# Shaping a minibinder for a fungal NUDIX protein

The target is a NUDIX-domain-containing protein from Agaricomycetes, a class of fungi. Its binding site centres on a strand running from Gly105 to Thr110, followed by a loop carrying Pro111 and Lys112. The site also takes in a helix bearing Glu159, Ala160, Leu163, Val164 and Asp167, a loop presenting Gln60, Leu61 and Phe62, and charged residues on other strands.

Target sequence: MSSSFSIAPALANFDVPLSTLTNSDDNAGKRLVVGVAIARRSASGHLPKVLLVQRASHEQLFPDMYELPGGKCESTDGTLLDTVARETFEETGYRVTRVVAEFPGFEYSTPKGDARQYNFIVTVDGGSDSNVDPTLDPKEHQAFAWVDDSEYKAYPMSEAMRLVVADALSAIVNVRRLDHA

Starting binder, 73 residues: GVTFDDLNDDEKALYDLLQKLNAEARARAAANKGKNKNHRLKSLGQFIPEQELLELIKTYGAEEAQEIIDDYL

Folding the sequences together gives this model.
């Protein structure tokens, strides 16, 4: 199951059992969460895009706002990158083909305890290299948009999510530069 | 909009807990500045602005608001 996608060499530290990460000094006692920047290639000279999904109108917190796909790790995930693939599939119907890079994550405190979010850039079958649309779960998300660095500010997002999306788009551009260098 | 004084005792307790967690997160961020550059500590306030949090708690009450926040976070 976990061999269905490739992992960039720089991410080898994530290709370990999930318990290794949860038991590490930095993560002890924390829930792990992933954010997923699904990258879409653009024609030469055009900015790459990332997928945003719009929260359903019935959501009690931040209805109608756009966000990156993502979610909490589960006991059945073998690695944190398996969490990335599972959340991507559950929320968008896309199968991850490659986990390309990490971009800045964050920690936060909740009434249930501390959490740490790791953020990853991925490519997906159909969505990254062609115009195959995602298949969303309408209980969670009502719409999607592919946005580049010039477009994302026009979409409603929480202030925190806007910062995360900016980081994602910056990281996607940096990965392309390294590939062409 | 909704203020802290609009909340009942249970709602005030939830709000105070969340703000205490924010303060602790800020203290950890200050202590860790420059040590973990791939990971930023963020307060709950950066995820859920104070006014939105007050409105959520007042609208749903302490128990349901906590469940909504736990599910989101």

Nothing here is measured in a lab: the structures are predicted, and every outcome is a computed judgement of the interface. Each candidate mutates the parent sequence, meaning the best design so far, and is compared with it.

## 1. Lys42→Phe

Predicted binding is improved by Lys42→Phe. In this binder loop, lysine already rests on target Phe106 and forms a backbone hydrogen bond with Glu107. Phenylalanine does the same and also reaches Ala160, Leu163 and Val164 on the target helix, while binder Gln46 gains hydrogen bonds to target Glu159. A sizeable hydrophobic side chain probably suits this nonpolar patch better than a charged one. This candidate becomes the parent sequence.

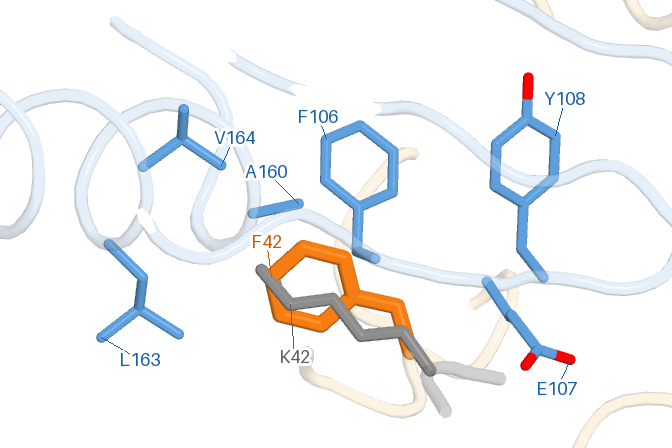
Lys42→Phe, with the old side chain in gray, the new one in orange and target residues, including Phe106, Ala160, Leu163 and Val164, in blue. Only one of the repeated predictions is pictured each time, with dashes for its possible hydrogen bonds; the text follows the consensus of the predictions, so the two can differ.

## 2. Phe42→Val/Leu56→Trp

With Phe42→Val/Leu56→Trp, the modelled interface deteriorates sharply. Valine keeps target Phe106 but falls short of the helix. In the binder's second helix, Trp56 retains leucine's contact with target Leu61 and hydrogen-bonds to the Gln60 backbone, yet binder Pro49 and Glu52 lose target Phe62. Too little bulk at 42, too much at 56, or both could be responsible.

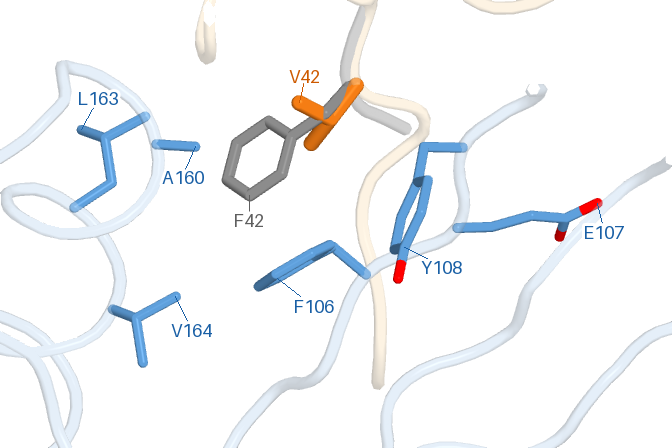
Phe42→Val beside target Phe106, Ala160, Leu163 and Val164.

## 3. Arg40→Leu/Phe42→Lys

The Arg40→Leu/Phe42→Lys candidate is expected to be a much weaker binder. Arg40, on the binder's strand, pairs its backbone with target Gly105 and Glu107 and forms a salt bridge with Asp167. Leu40 only grazes Gly105, Lys42 hardly meets the target, and binder His39 loses target Glu107 and Arg116. The strand pairing seems to come apart, though neither mutation can be blamed alone.

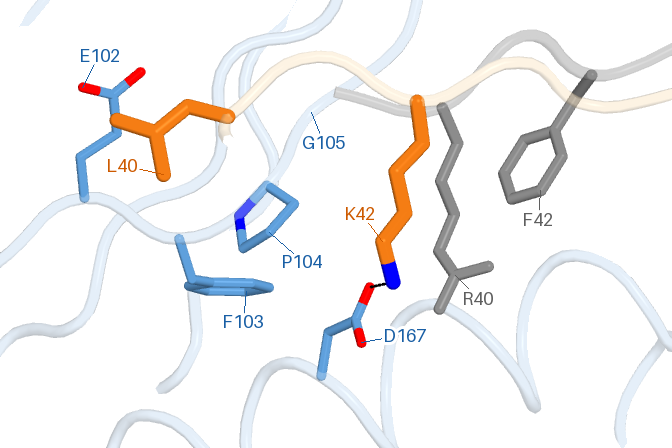
Arg40→Leu/Phe42→Lys near target Pro104, Gly105 and Asp167, with the old binder overlaid on the new pose.

## 4. His39→Val/Leu41→Val

His39→Val/Leu41→Val has a positive predicted effect. Val39 gives up histidine's hydrogen bond to target Glu107 but still lies against Phe106, Glu107 and Arg116. Val41 makes less contact with Glu107 than leucine, while binder Asn38 gains a backbone hydrogen bond to target Gly105. Valine favors extended backbones, so the pair may steady the binder's strand. Both mutations are carried forward.

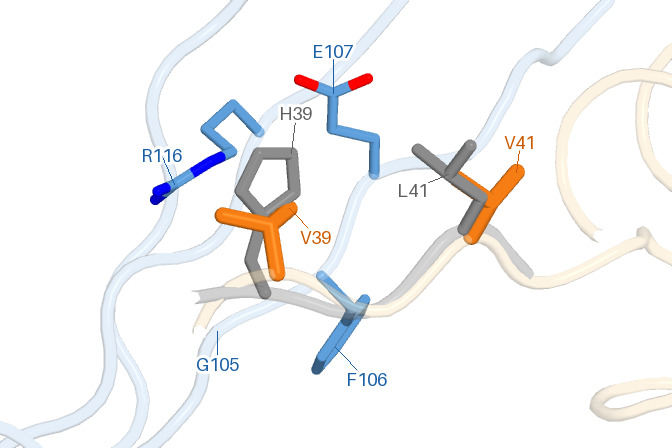
His39→Val/Leu41→Val with target Gly105, Phe106, Glu107 and Arg116.

## 5. Leu73→Tyr

Leu73→Tyr leaves predicted binding essentially unchanged. The binder's C-terminal leucine sits against target Tyr108 and Thr110, its backbone hydrogen-bonded to Arg31 and Tyr108. Tyrosine trades these for target Val33 and Lys72, while binder Ile69 and Asp70 take up contact with Thr110. The gains may offset the losses, and the parent sequence keeps leucine.

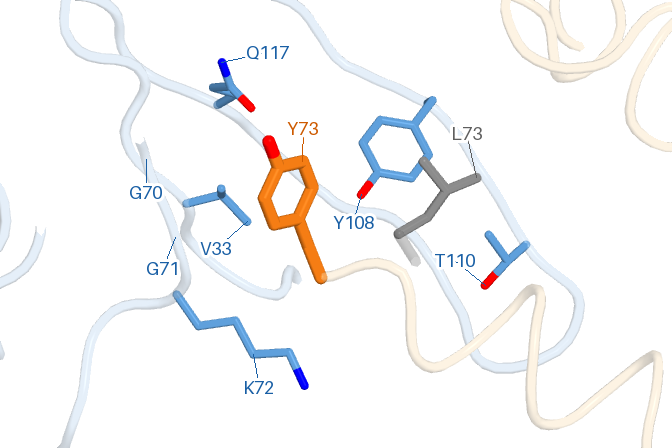
Leu73→Tyr among target Val33, Lys72, Tyr108 and Thr110.

## 6. Val39→Gln/Ile68→Asn

The predicted effect of Val39→Gln/Ile68→Asn is neutral. Gln39 lets go of the target, and binder Asn38 and Arg40 lose their backbone bonds to target Gly105. In the binder's third helix, Asn68 drops isoleucine's contact with target Leu61 but hydrogen-bonds to Gln60. New contacts around target Thr110 and Pro111 may help compensate. Neither mutation is kept.

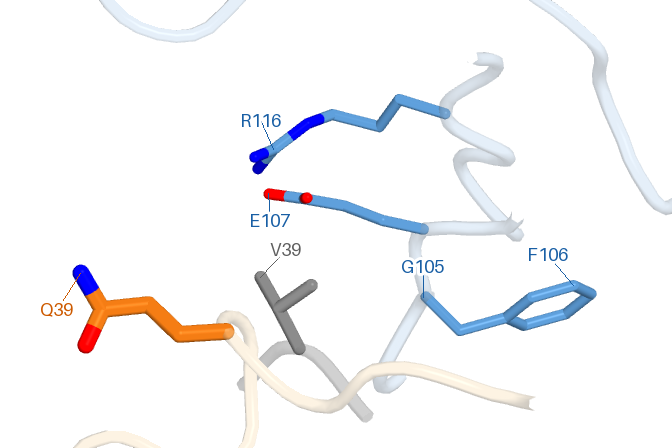
Val39→Gln near target Gly105, Phe106, Glu107 and Arg116.

## 7. Phe47→Glu/Glu52→Ile

Phe47→Glu/Glu52→Ile gives a far poorer predicted binder. The binder's loop residue Phe47 nestles against target Phe106, Tyr108 and Ala160, which glutamate scarcely reaches. In the second helix, Ile52 loses most of glutamate's contact with target Phe62, and binder Gln46 also loses its hydrogen bonds to target Glu159. Placing a charge in a nonpolar patch is a plausible cost, although this pair does not isolate it.

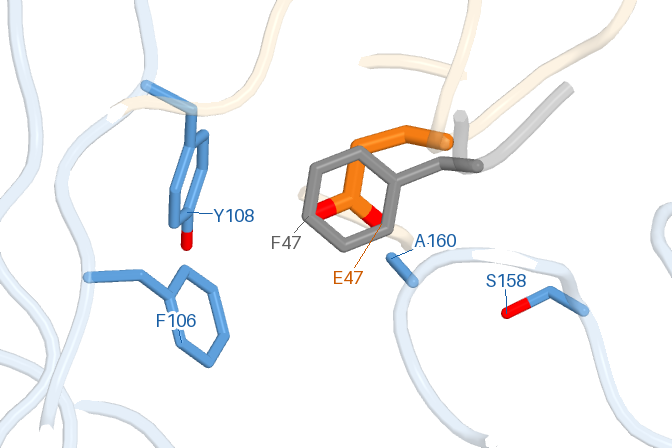
Phe47→Glu beside target Phe106, Tyr108, Ser158 and Ala160.

## 8. Val41→Arg/Phe42→Val

After Val41→Arg/Phe42→Val, predicted binding is greatly reduced. Arg41 turns a marginal contact with target Glu107 into a salt bridge, but Val42 again loses Ala160, Leu163 and Val164. Its presence in candidate 2 as well suggests that short, branched valine fits position 42 poorly, though both cases involve another mutation.

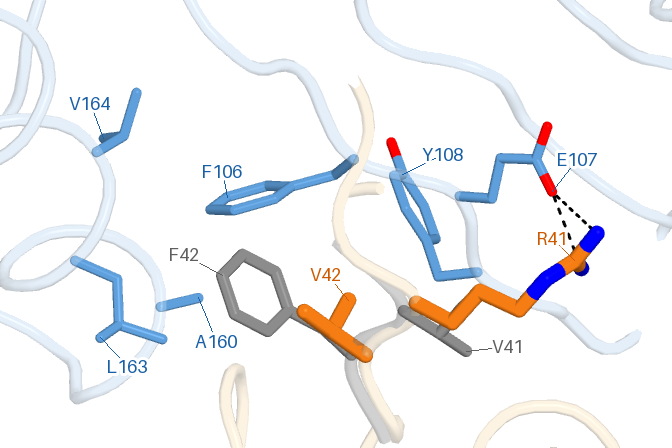
Val41→Arg/Phe42→Val with target Phe106, Glu107, Ala160, Leu163 and Val164.

## 9. Phe47→Tyr

Phe47→Tyr has a negative predicted effect. The ring still meets target Tyr108 and Ala160 but exchanges Phe106 for Phe62. Since tyrosine differs only by a hydroxyl, this spot may have little tolerance for the added polarity or length. Phenylalanine stays.

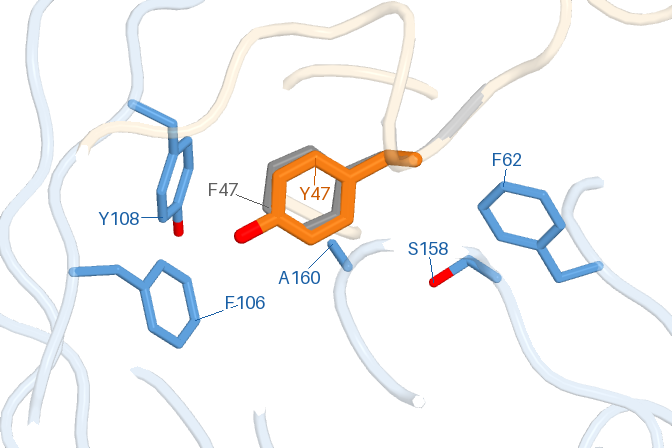
Phe47→Tyr among target Phe62, Phe106, Tyr108 and Ala160.

## 10. Leu18→Ile/Leu73→Phe

With Leu18→Ile/Leu73→Phe, the modelled interface improves. Ile18, in the binder's first helix, touches target Pro111 just as leucine does. Phe73 preserves the terminal hydrogen bonds and the packing against target Tyr108 and Thr110, and adds Leu61 and Phe62. Binder Leu44 also gains target Thr110, and binder Tyr72 hydrogen-bonds to target Glu67. The ring's wider hydrophobic reach is a likely contributor, but the mutations are not tested separately. Both enter the parent sequence.

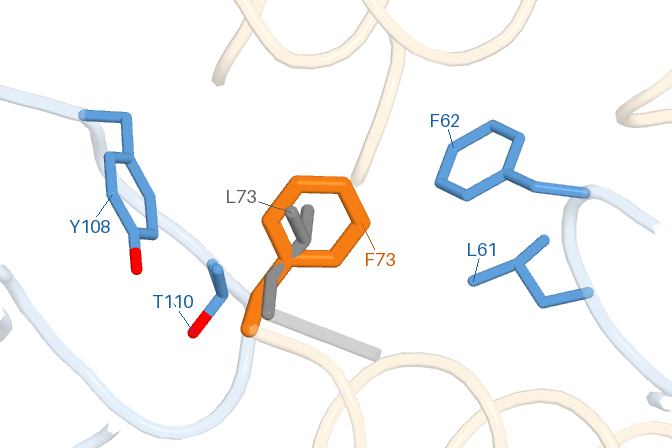
Leu73→Phe with target Leu61, Phe62, Tyr108 and Thr110.

## 11. Gln46→Lys

The Gln46→Lys candidate is expected to bind about as well as the parent sequence. This binder loop position keeps its backbone bonds to target Glu159 and Ala160, while a salt bridge replaces the side-chain hydrogen bond to Glu159. Surface salt bridges compete with water, which may explain the lack of gain. Glutamine is retained.

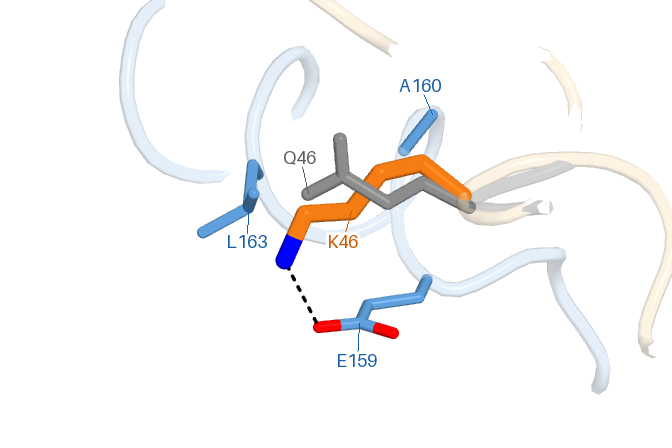
Gln46→Lys beside target Glu159, Ala160 and Leu163.

## 12. Leu14→Phe/Asn38→Ile

Leu14→Phe/Asn38→Ile makes no clear difference to predicted binding. In the binder's first helix, Phe14 settles against target Pro111, which leucine only brushes. Ile38, just before the strand, loses asparagine's backbone bond to target Gly105, and binder Arg40 loses its bond there too. These changes may cancel or may each matter little, and neither is adopted.

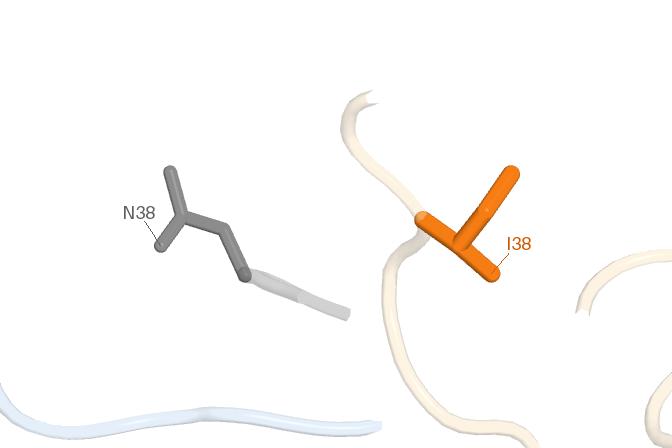
Asn38→Ile, with the old binder overlaid on the new pose and no target residue close enough to draw.

## 13. Phe42→Leu

For Phe42→Leu, predicted binding is about unchanged. Leucine keeps target Phe106 and the backbone bond to Glu107 but loses Ala160, Leu163 and Val164, while binder Gln46 picks up packing against Ala160. Reaching the helix from position 42 therefore appears dispensable. Leucine touches the same residues as valine and the starting lysine, so those contacts do not explain the differing results; shape and hydrophobicity might. Phe42 remains.

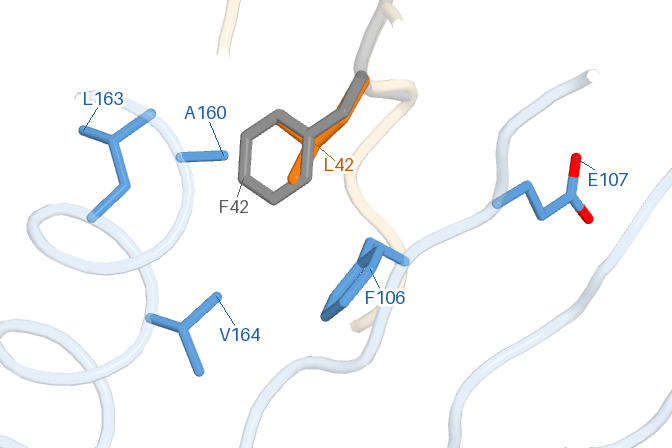
Phe42→Leu with target Phe106, Glu107, Ala160, Leu163 and Val164.

## 14. Asn38→Ser

Asn38→Ser has a neutral predicted effect. Serine makes no lasting target contact, and the backbone bonds from binder positions 38 and 40 to target Gly105 disappear. With no new contact to compensate, this suggests that the Gly105 end of the strand pairing contributes little. The parent sequence stands.

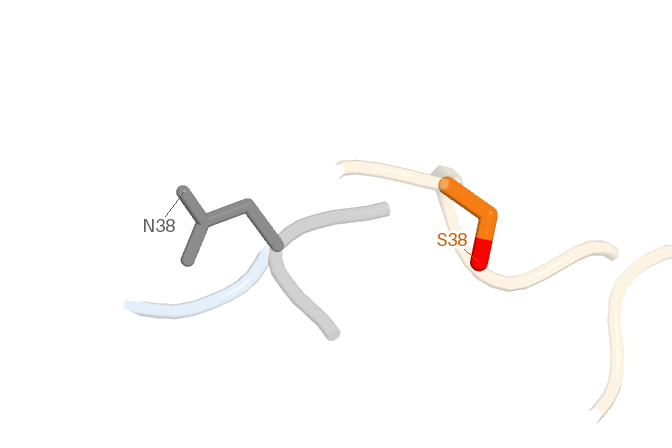
Asn38→Ser, with the old binder superimposed on the new pose and no target residue near enough to show.

## 15. Gln66→Arg/Tyr72→Asn

Gln66→Arg/Tyr72→Asn yields a comparable predicted binder. Both positions lie in the binder's third helix. Arg66 stays against target Pro111 and adds a hydrogen bond to its backbone. Asn72 keeps target Leu61 and hydrogen-bonds to Arg55, but gives up tyrosine's contacts with Phe62 and Glu67. The new polar interactions may balance the missing ring. Neither mutation is carried forward.

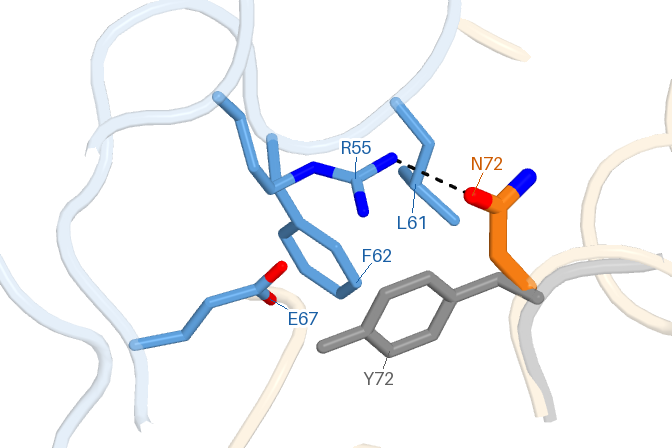
Tyr72→Asn among target Arg55, Leu61, Phe62 and Glu67.

## 16. Leu44→Glu/Phe73→Tyr

Leu44→Glu/Phe73→Tyr has a strongly negative predicted effect. In the binder loop, Glu44 loses leucine's contact with target Thr110. Tyr73 leaves target Leu61, Phe62 and Tyr108 for Pro111 and Lys112. Tyrosine also leaves Tyr108 in candidate 5, with no clear penalty relative to leucine, so the new charge at 44 may share responsibility with the displaced ring.

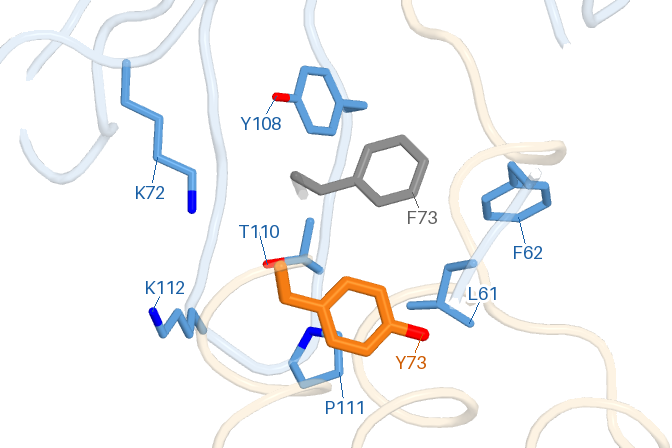
Phe73→Tyr with target Leu61, Phe62, Tyr108, Thr110, Pro111 and Lys112.

## 17. Val39→His/Phe42→Leu

With Val39→His/Phe42→Leu, predicted binding stays about level. His39 keeps valine's packing and adds a hydrogen bond to target Glu107, which also gains a salt bridge from binder Arg28. Leu42 again holds target Phe106 without reaching the helix, consistent with candidate 13. The parent sequence is retained.

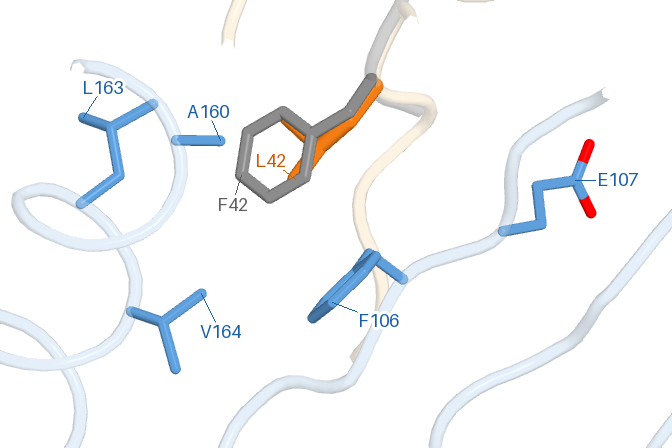
Phe42→Leu beside target Phe106, Glu107, Ala160, Leu163 and Val164.

## What this target wants from a binder

The best design is candidate 10, which carries Leu18→Ile/His39→Val/Leu41→Val/Lys42→Phe/Leu73→Phe. It is a far better predicted binder than the start, and its interface is modelled with confidence.

Final sequence: GVTFDDLNDDEKALYDLIQKLNAEARARAAANKGKNKNVRVFSLGQFIPEQELLELIKTYGAEEAQEIIDDYF

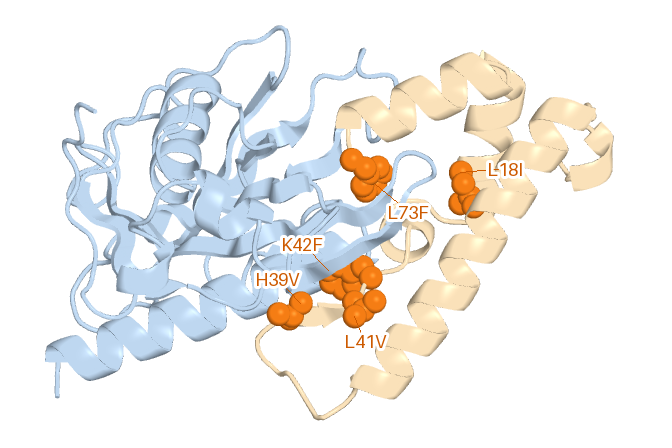
The final complex, with the target in pale blue, the binder in pale orange and side chains that differ from the start as orange spheres.

The predictions favor a short binder strand whose backbone pairs with target Glu107, with Arg40 reaching target Asp167. Valines at binder positions 39 and 41 help as a pair, though 39 accepts other residues in some combinations.

Around that strand, they favor hydrophobic side chains: phenylalanine or leucine at 42 against target Phe106, and phenylalanine at 47 against target Phe106 and Ala160. Phenylalanine at 73, favored alongside Ile18, spans target Leu61, Phe62, Tyr108 and Thr110. Binder position 38 is tolerant, and 46 takes glutamine or lysine opposite target Glu159.

The predictions argue against lysine at binder position 42 and tyrosine at 47. Val42, Leu40, Glu44, Glu47 and tyrosine in place of Phe73 are also suspect, although that evidence comes from paired mutations. Across these candidates, added salt bridges and hydrogen bonds are no reliable route to better predicted binding, and well-fitted nonpolar side chains appear to matter more.